Scientist: The target is the NTF2-related export protein from Mesangiospermae, or possibly one domain of it: MRARPNNPSIQRLRRRQEAEMDPDAVAKAFVEHYYSTFDTNRAGLANLYQESSMLTFEGQKIQGSPNIVAKLTSLPFQQCKHSITTVDCQPSGPAGGMLVFVSGNLQLSGEQHALKFSQMFHLMPTPQSSFYVLNDVFRLNYA

The starting minibinder is: GREEDLREIRRGLRRARRLARRYGPEARAEIREMVDHVEAAMAAGVSDEALLQTIVNAHQRARLMLKGRLPREVTRIMRRAIRAAERLQ

Backbone model:
Amino acid sequence: MRARPNNPSIQRLRRRQEAEMDPDAVAKAFVEHYYSTFDTNRAGLANLYQESSMLTFEGQKIQGSPNIVAKLTSLPFQQCKHSITTVDCQPSGPAGGMLVFVSGNLQLSGEQHALKFSQMFHLMPTPQSSFYVLNDVFRLNYA
Amino acid sequence: GREEDLREIRRGLRRARRLARRYGPEARAEIREMVDHVEAAMAAGVSDEALLQTIVNAHQRARLMLKGRLPREVTRIMRRAIRAAERLQ
Repeated sequence: MRARPNNPSIQRLRRRQEAEMDPDAVAKAFVEHYYSTFDTNRAGLANLYQESSMLTFEGQKIQGSPNIVAKLTSLPFQQCKHSITTVDCQPSGPAGGMLVFVSGNLQLSGEQHALKFSQMFHLMPTPQSSFYVLNDVFRLNYA
Repeated sequence: GREEDLREIRRGLRRARRLARRYGPEARAEIREMVDHVEAAMAAGVSDEALLQTIVNAHQRARLMLKGRLPREVTRIMRRAIRAAERLQ
């Protein structure tokens, strides 16, 4: 005589992943944080970079969080405002990374014309379930 | 008119390139790169809007790379070039 045991309720064992991480929402939140920090307290960006991080700024390659922050804080303007036009994002492979591509305008205090720019971030997850910037490429757009 | 404004931009770029010879290697290199970018855009026949944006961005890039120490004479030339490009609009 064959008896089939009752399975436990699958609903008890299953907590659906109802809140899937939305890459677009993560990218938007990162971009808002990054540029707000840049525009108000650039030194605070140190928390987003690591020793493995690299910034290419108008072709100049800079390695590591201390050097990157030193570059950004040395820029010769006191106040600026980033106004973001577009944000695109893609998963960057199976390791949980994310590519974030930004275009927008950079207004420097005292200048009449805003500067068009593009910036690409490659974000990688941390053990604390946050993100850091592994790669950062910044360009002023000429046309 | 339009040709006069384009001529004014080109004259300014030539003057800036000549002046670059009077400065140290870092300033000279950044001024040359700035001029090269604008000349390339003009040679490519970019739109008037793109030309203005190019001159503005090239000028500000040079200032950023030189930590704000772009020579005053060069700044004057570039601001005049920006005004000429604004008239093309």

How does it sit?

Colleague: Mainly through its third helix, which runs from the target's Y142 past H113 and L115 to F57, P76 and F77. Binder R61 forms a salt bridge with the target's E58, and binder R63 and R79 pair with its E111. Every structure and every gain, loss or tie here is a computational estimate, not a measurement.

Scientist: I'm deciding whether to order the L52F mutant. Does it bind better or worse?

Colleague: Worse, by prediction. Binder L52 only grazes the target's H113. With the bulkier phenylalanine, no reliable complex emerges, so the cause is unclear.

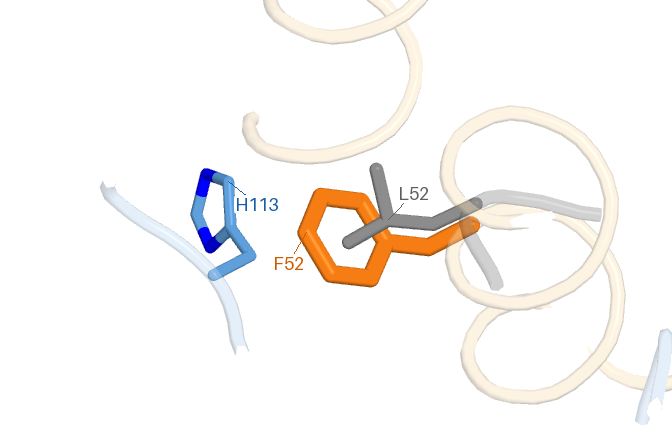
L52F beside target H113, with the old side chain gray, the new one orange and target residues blue. These views use one predicted model apiece and draw its polar contacts as dashes; a bond that most other predictions lack is treated as absent in the text.

Scientist: What is the net effect of T54L/V56E?

Colleague: A predicted loss, with no dependable pose. Binder T54 hydrogen-bonds to the backbone of target Y142, and V56 rests on target H113. The mutant removes a hydroxyl and puts a charge at a packing site; either could hurt.

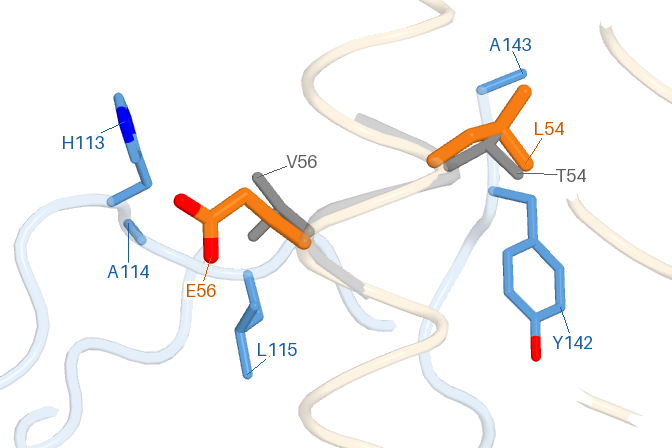
T54L/V56E with target H113, L115 and Y142.

Scientist: Gain, loss or no change from V56A?

Colleague: A computed loss, and the placement becomes uncertain. Alanine probably falls short of the target's H113, which valine reaches.

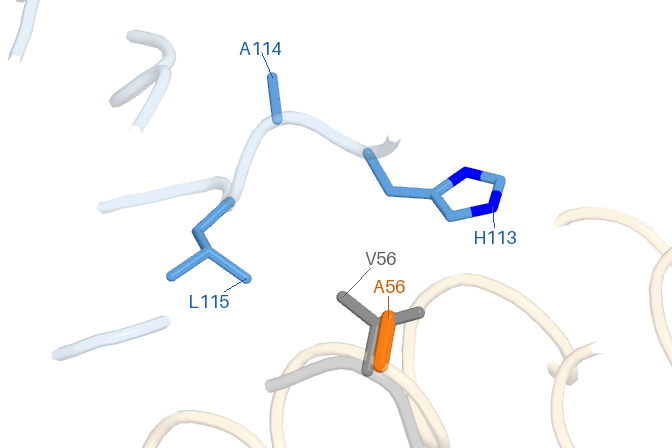
V56A with target H113, A114 and L115.

Scientist: Does T54H outperform the working design?

Colleague: No, it is predicted to underperform, without a trustworthy pose. Histidine is polar too, but its ring may not fit where the compact threonine meets the target's Y142.

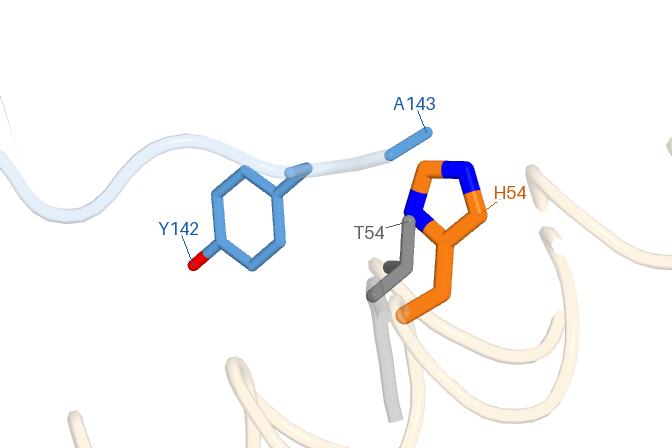
T54H with target Y142 and A143.

Scientist: Is binding preserved in G68V/E86H?

Colleague: No, predicted binding falls sharply and the docking is unresolved. Binder G68, in a loop, brushes target P76, while E86 on helix 4 packs and hydrogen-bonds with target H113. Valine could strain the loop, or histidine could spoil that bond.

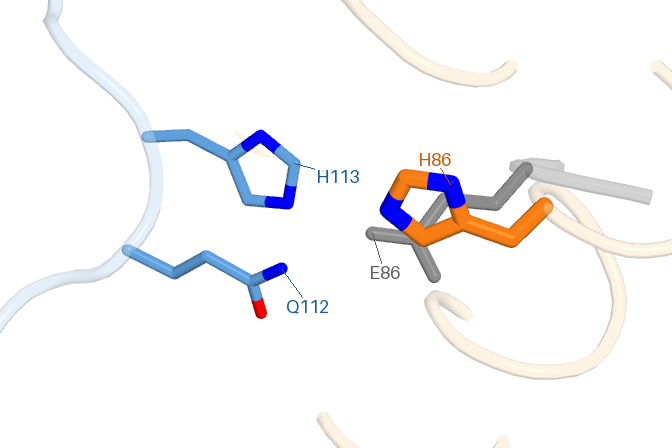
E86H with target Q112 and H113.

Scientist: Would A50W bind better or worse?

Colleague: Neither; the prediction is about the same. Binder A50 skims the target's Y142 and A143. Tryptophan packs against A143, and binder R61 picks up Y142, but the extra contact brings no clear benefit.

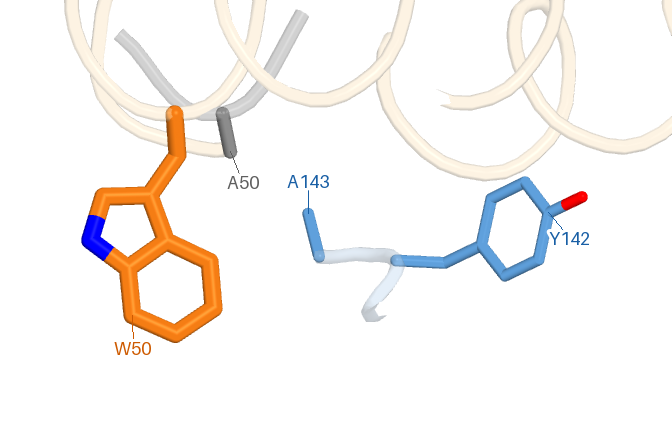
A50W with target Y142 and A143.

Scientist: What does R63F/E86F do on balance?

Colleague: It gives a large predicted loss and no credible complex. Phenylalanines can supply neither binder R63's salt bridge to target E111 nor E86's hydrogen bond to target H113. The two effects can't be separated.

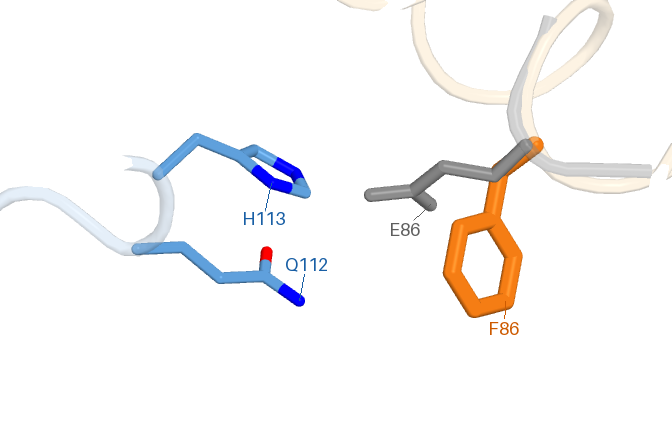
E86F with target Q112 and H113.

Scientist: Gain, loss or no change from A50V/Q53Y?

Colleague: Essentially no computed change. Valine at 50 stays peripheral. Binder Y53 keeps glutamine's packing on target K116, adds Y142 and A143, and hydrogen-bonds to the backbone of Y142 instead of A114. Binder R63 also leaves target E111 for the backbone of P76. These trades may cancel out.

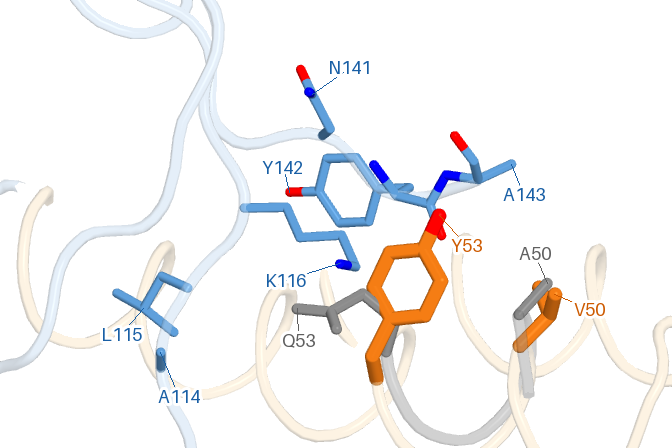
A50V/Q53Y with target A114, K116, Y142 and A143.

Scientist: Does N57A/R72P outperform the working design?

Colleague: Yes, by a wide predicted margin, and it becomes the working design. Binder N57 hydrogen-bonds to the backbone of target K116 and N141 and packs on L140 and Y142. Alanine keeps only Y142, and binder Q53 loses its bond to target A114. Position 72, on helix 4, has no steady target contact either way.

Scientist: How could losing contacts help?

Colleague: The contacts don't explain it. Alanine favors helices and avoids the cost of stripping water from an amide, while proline might stiffen the start of helix 4. Either could contribute.

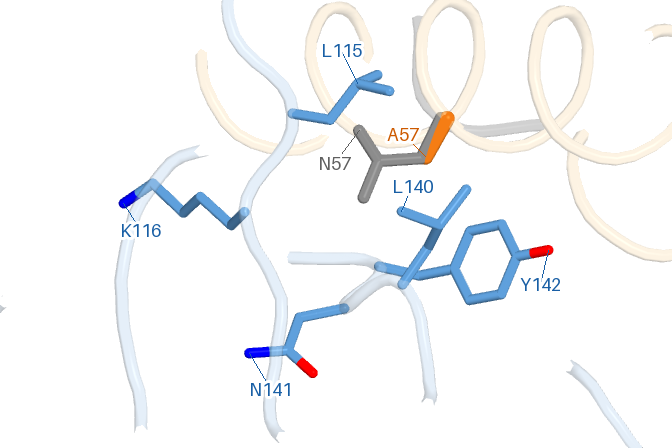
N57A with target K116, L140, N141 and Y142.

Scientist: On this new background, is binding preserved with V56A?

Colleague: No, it's predicted to drop again. Here there is a pose to inspect: alanine makes only glancing contact with the target's H113 and L115, supporting the idea that valine's branches are needed to reach H113.

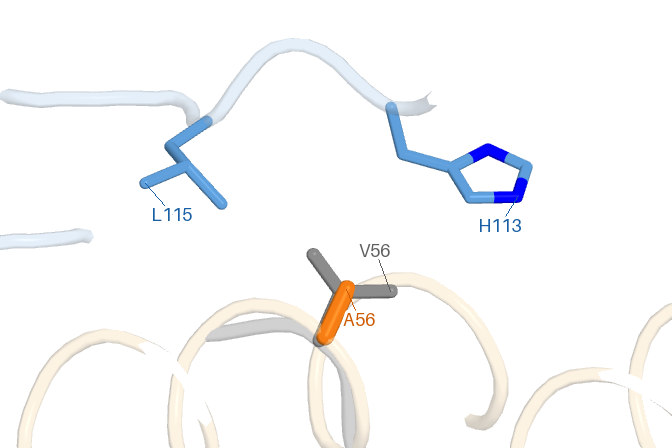
V56A with target H113 and L115.

Scientist: If I order L64M, should I expect better or worse binding?

Colleague: Better, according to the prediction, so it joins the working design. Binder L64 lies against target P76 and F77, whereas methionine meets F57, L75 and P76. Binder Q60 also gains packing on target L108, and binder K67 on target S74. A flexible, unbranched chain probably fits this hydrophobic patch more closely.

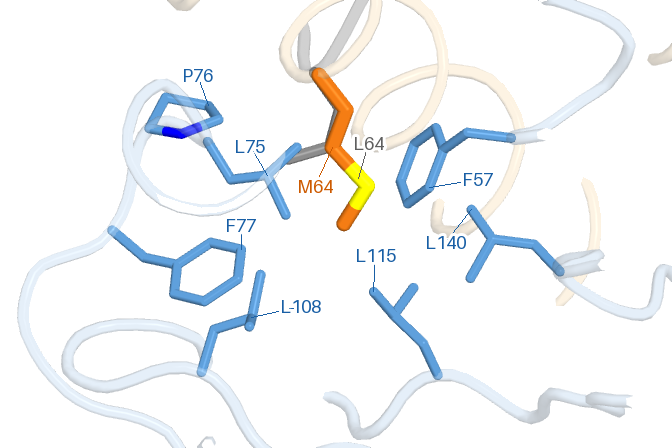
L64M with target F57, L75, P76 and F77.

Scientist: What's the net effect of A57F/R61M?

Colleague: A large predicted loss, with no convincing placement. Phenylalanine may crowd the spot where binder A57 meets target Y142. Methionine also gives up R61's salt bridge and backbone hydrogen bond to target E58.

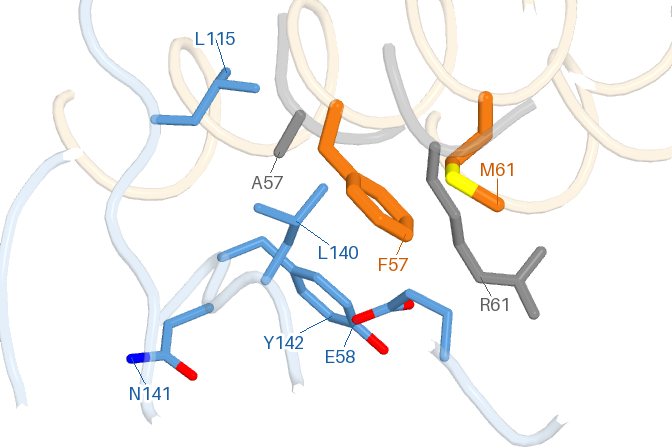
A57F/R61M with target E58, L140 and Y142.

Scientist: Is L52Q/K67I a gain, a loss or no change?

Colleague: A modelled loss. Binder L52 packs on target H113 in the working design, but glutamine hardly reaches it. Isoleucine keeps K67's contact with target S74. Binder M64 gains a backbone hydrogen bond to target K71, while binder Q60 loses target L108. Looser packing is plausible, though neither mutation is isolated.

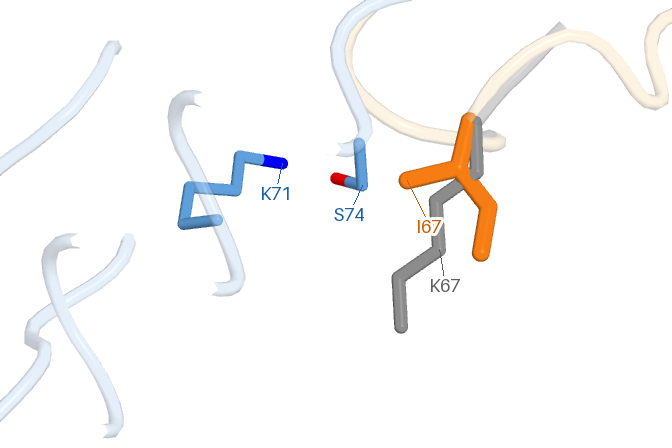
K67I with target K71 and S74.

Scientist: Does R61M/E86M beat the working design?

Colleague: No, it is predicted to fall far behind, and its pose is uncertain. Binder R61 holds target E58 and binder E86 holds target H113. Methionine offers length but no charge and little hydrogen bonding, so both polar links are presumably lost.

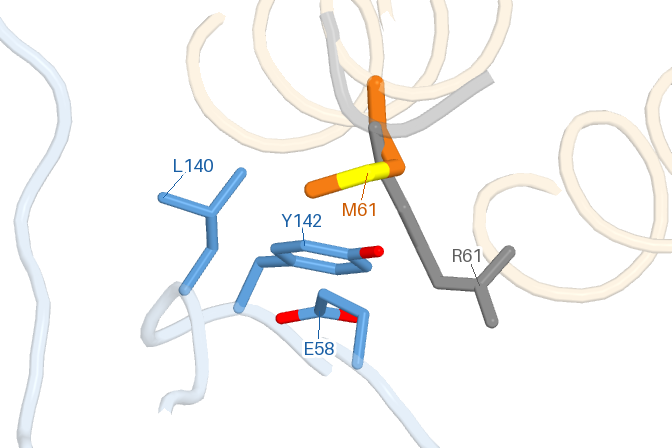
R61M with target E58, L140 and Y142.

Scientist: Does binding hold up in T54S/A57N?

Colleague: No, it's greatly reduced in the prediction. Serine, like threonine in the working design, only skirts target Y142 and A143. Asparagine keeps Y142 and regains a bond to the backbone of target N141, but binder Q60 loses target L108. Since P72 is still present, this suggests alanine matters to the earlier gain, although T54S clouds the comparison.

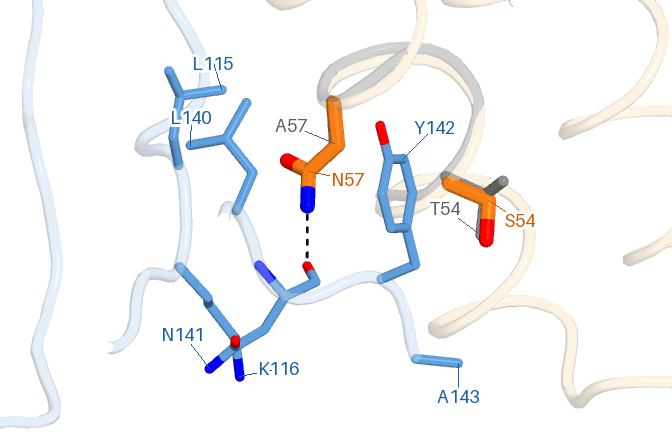
T54S/A57N with target N141, Y142 and A143.

Scientist: Would A57K/I82L bind better or worse?

Colleague: Worse, as modelled. Lysine keeps target Y142 and adds L115, leucine firms up position 82's faint contact with target H113, and binder M64 gains a backbone bond to target K71. The added contacts don't explain a loss. Placing lysine's charge beside hydrophobic residues might, but I82L could also contribute.

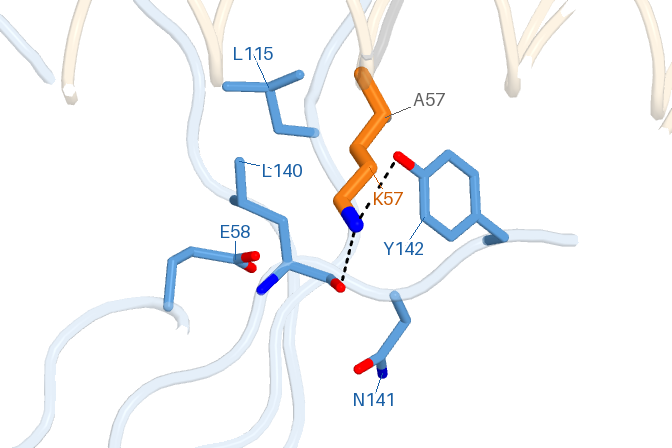
A57K with target L115, L140 and Y142.

Scientist: What is the net effect of L52F on the current working design?

Colleague: A predicted loss here too. Phenylalanine packs on target H113 as leucine does, but binder E86 stops packing there and binder Q60 loses target L108. The larger ring may nudge the binder out of position.

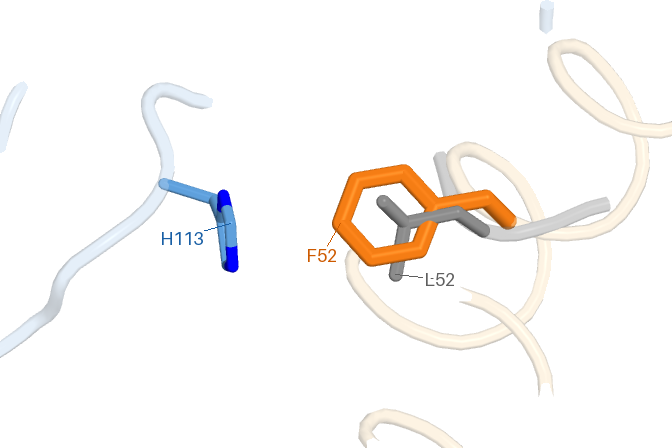
L52F with target H113.

Scientist: Gain, loss or no change from A50G?

Colleague: No real change is predicted. Removing the methyl group loosens contact with target A143. With tryptophan and valine also tolerated, this edge position seems to contribute little.

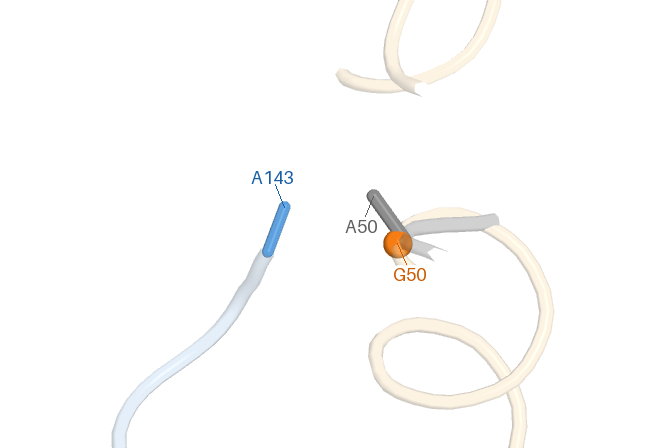
A50G with target A143.

Scientist: Does Q60R outperform the working design?

Colleague: No, it's predicted to underperform by a lot. Arginine keeps glutamine's packing on target L108 and L115 and replaces its hydrogen bond to E111 with a salt bridge. But binder R79 loses its own bridge to E111, binder R63 shifts from target P76 to E111, and binder K67 leaves target S74. Three arginines may be competing for one carboxylate.

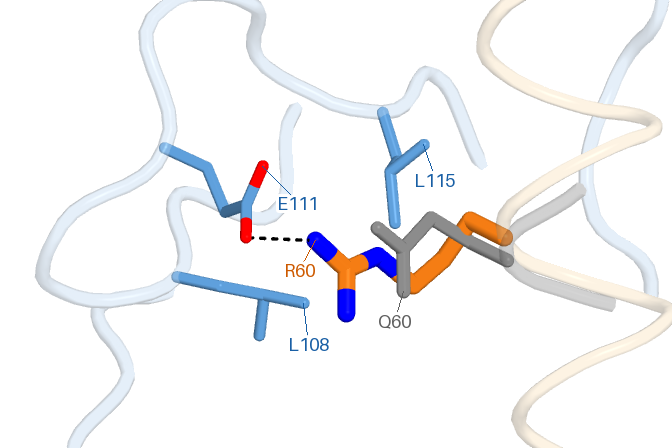
Q60R with target L108, E111 and L115.

Scientist: Which design comes out best overall?

Colleague: N57A/L64M/R72P, with a confidently modelled interface and predicted binding far better than the start: GREEDLREIRRGLRRARRLARRYGPEARAEIREMVDHVEAAMAAGVSDEALLQTIVAAHQRARMMLKGRLPPEVTRIMRRAIRAAERLQ

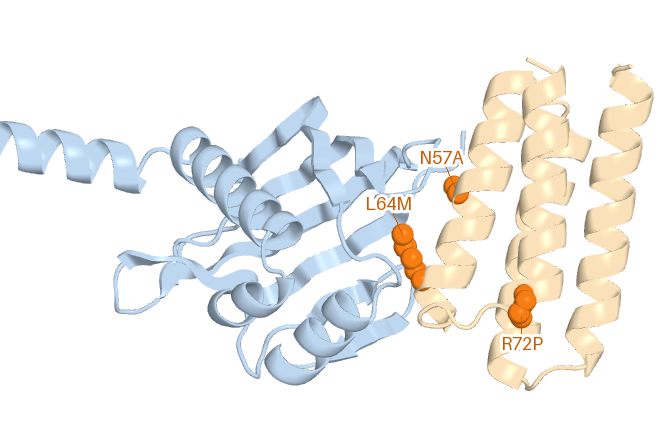
The final complex, with the target pale blue, the binder pale orange and the side chains that differ from the start as orange spheres.

Scientist: So what does this target want from a binder?

Colleague: The predictions favor closely fitted packing along helix 3. That means methionine at binder position 64 against the target's F57, L75 and P76, and leucine at 52 and valine at 56 against its H113. Alanine at 57 appears to suit the target's Y142, though it arrives with P72 and neither is tested alone.

Around that packing, they favor neutral Q60 between the target's leucines and E111, with R79 supplying the salt bridge there. Keeping R61 for target E58 and E86 for target H113 also looks prudent, although that evidence comes entirely from double mutants. Position 50 is permissive.

They argue against an aromatic ring at 52, a smaller residue at 56, another arginine at 60 and, less certainly, bulk at 54 or 57. An extra hydrogen bond or salt bridge is no assurance of better predicted binding, especially when it displaces contacts nearby.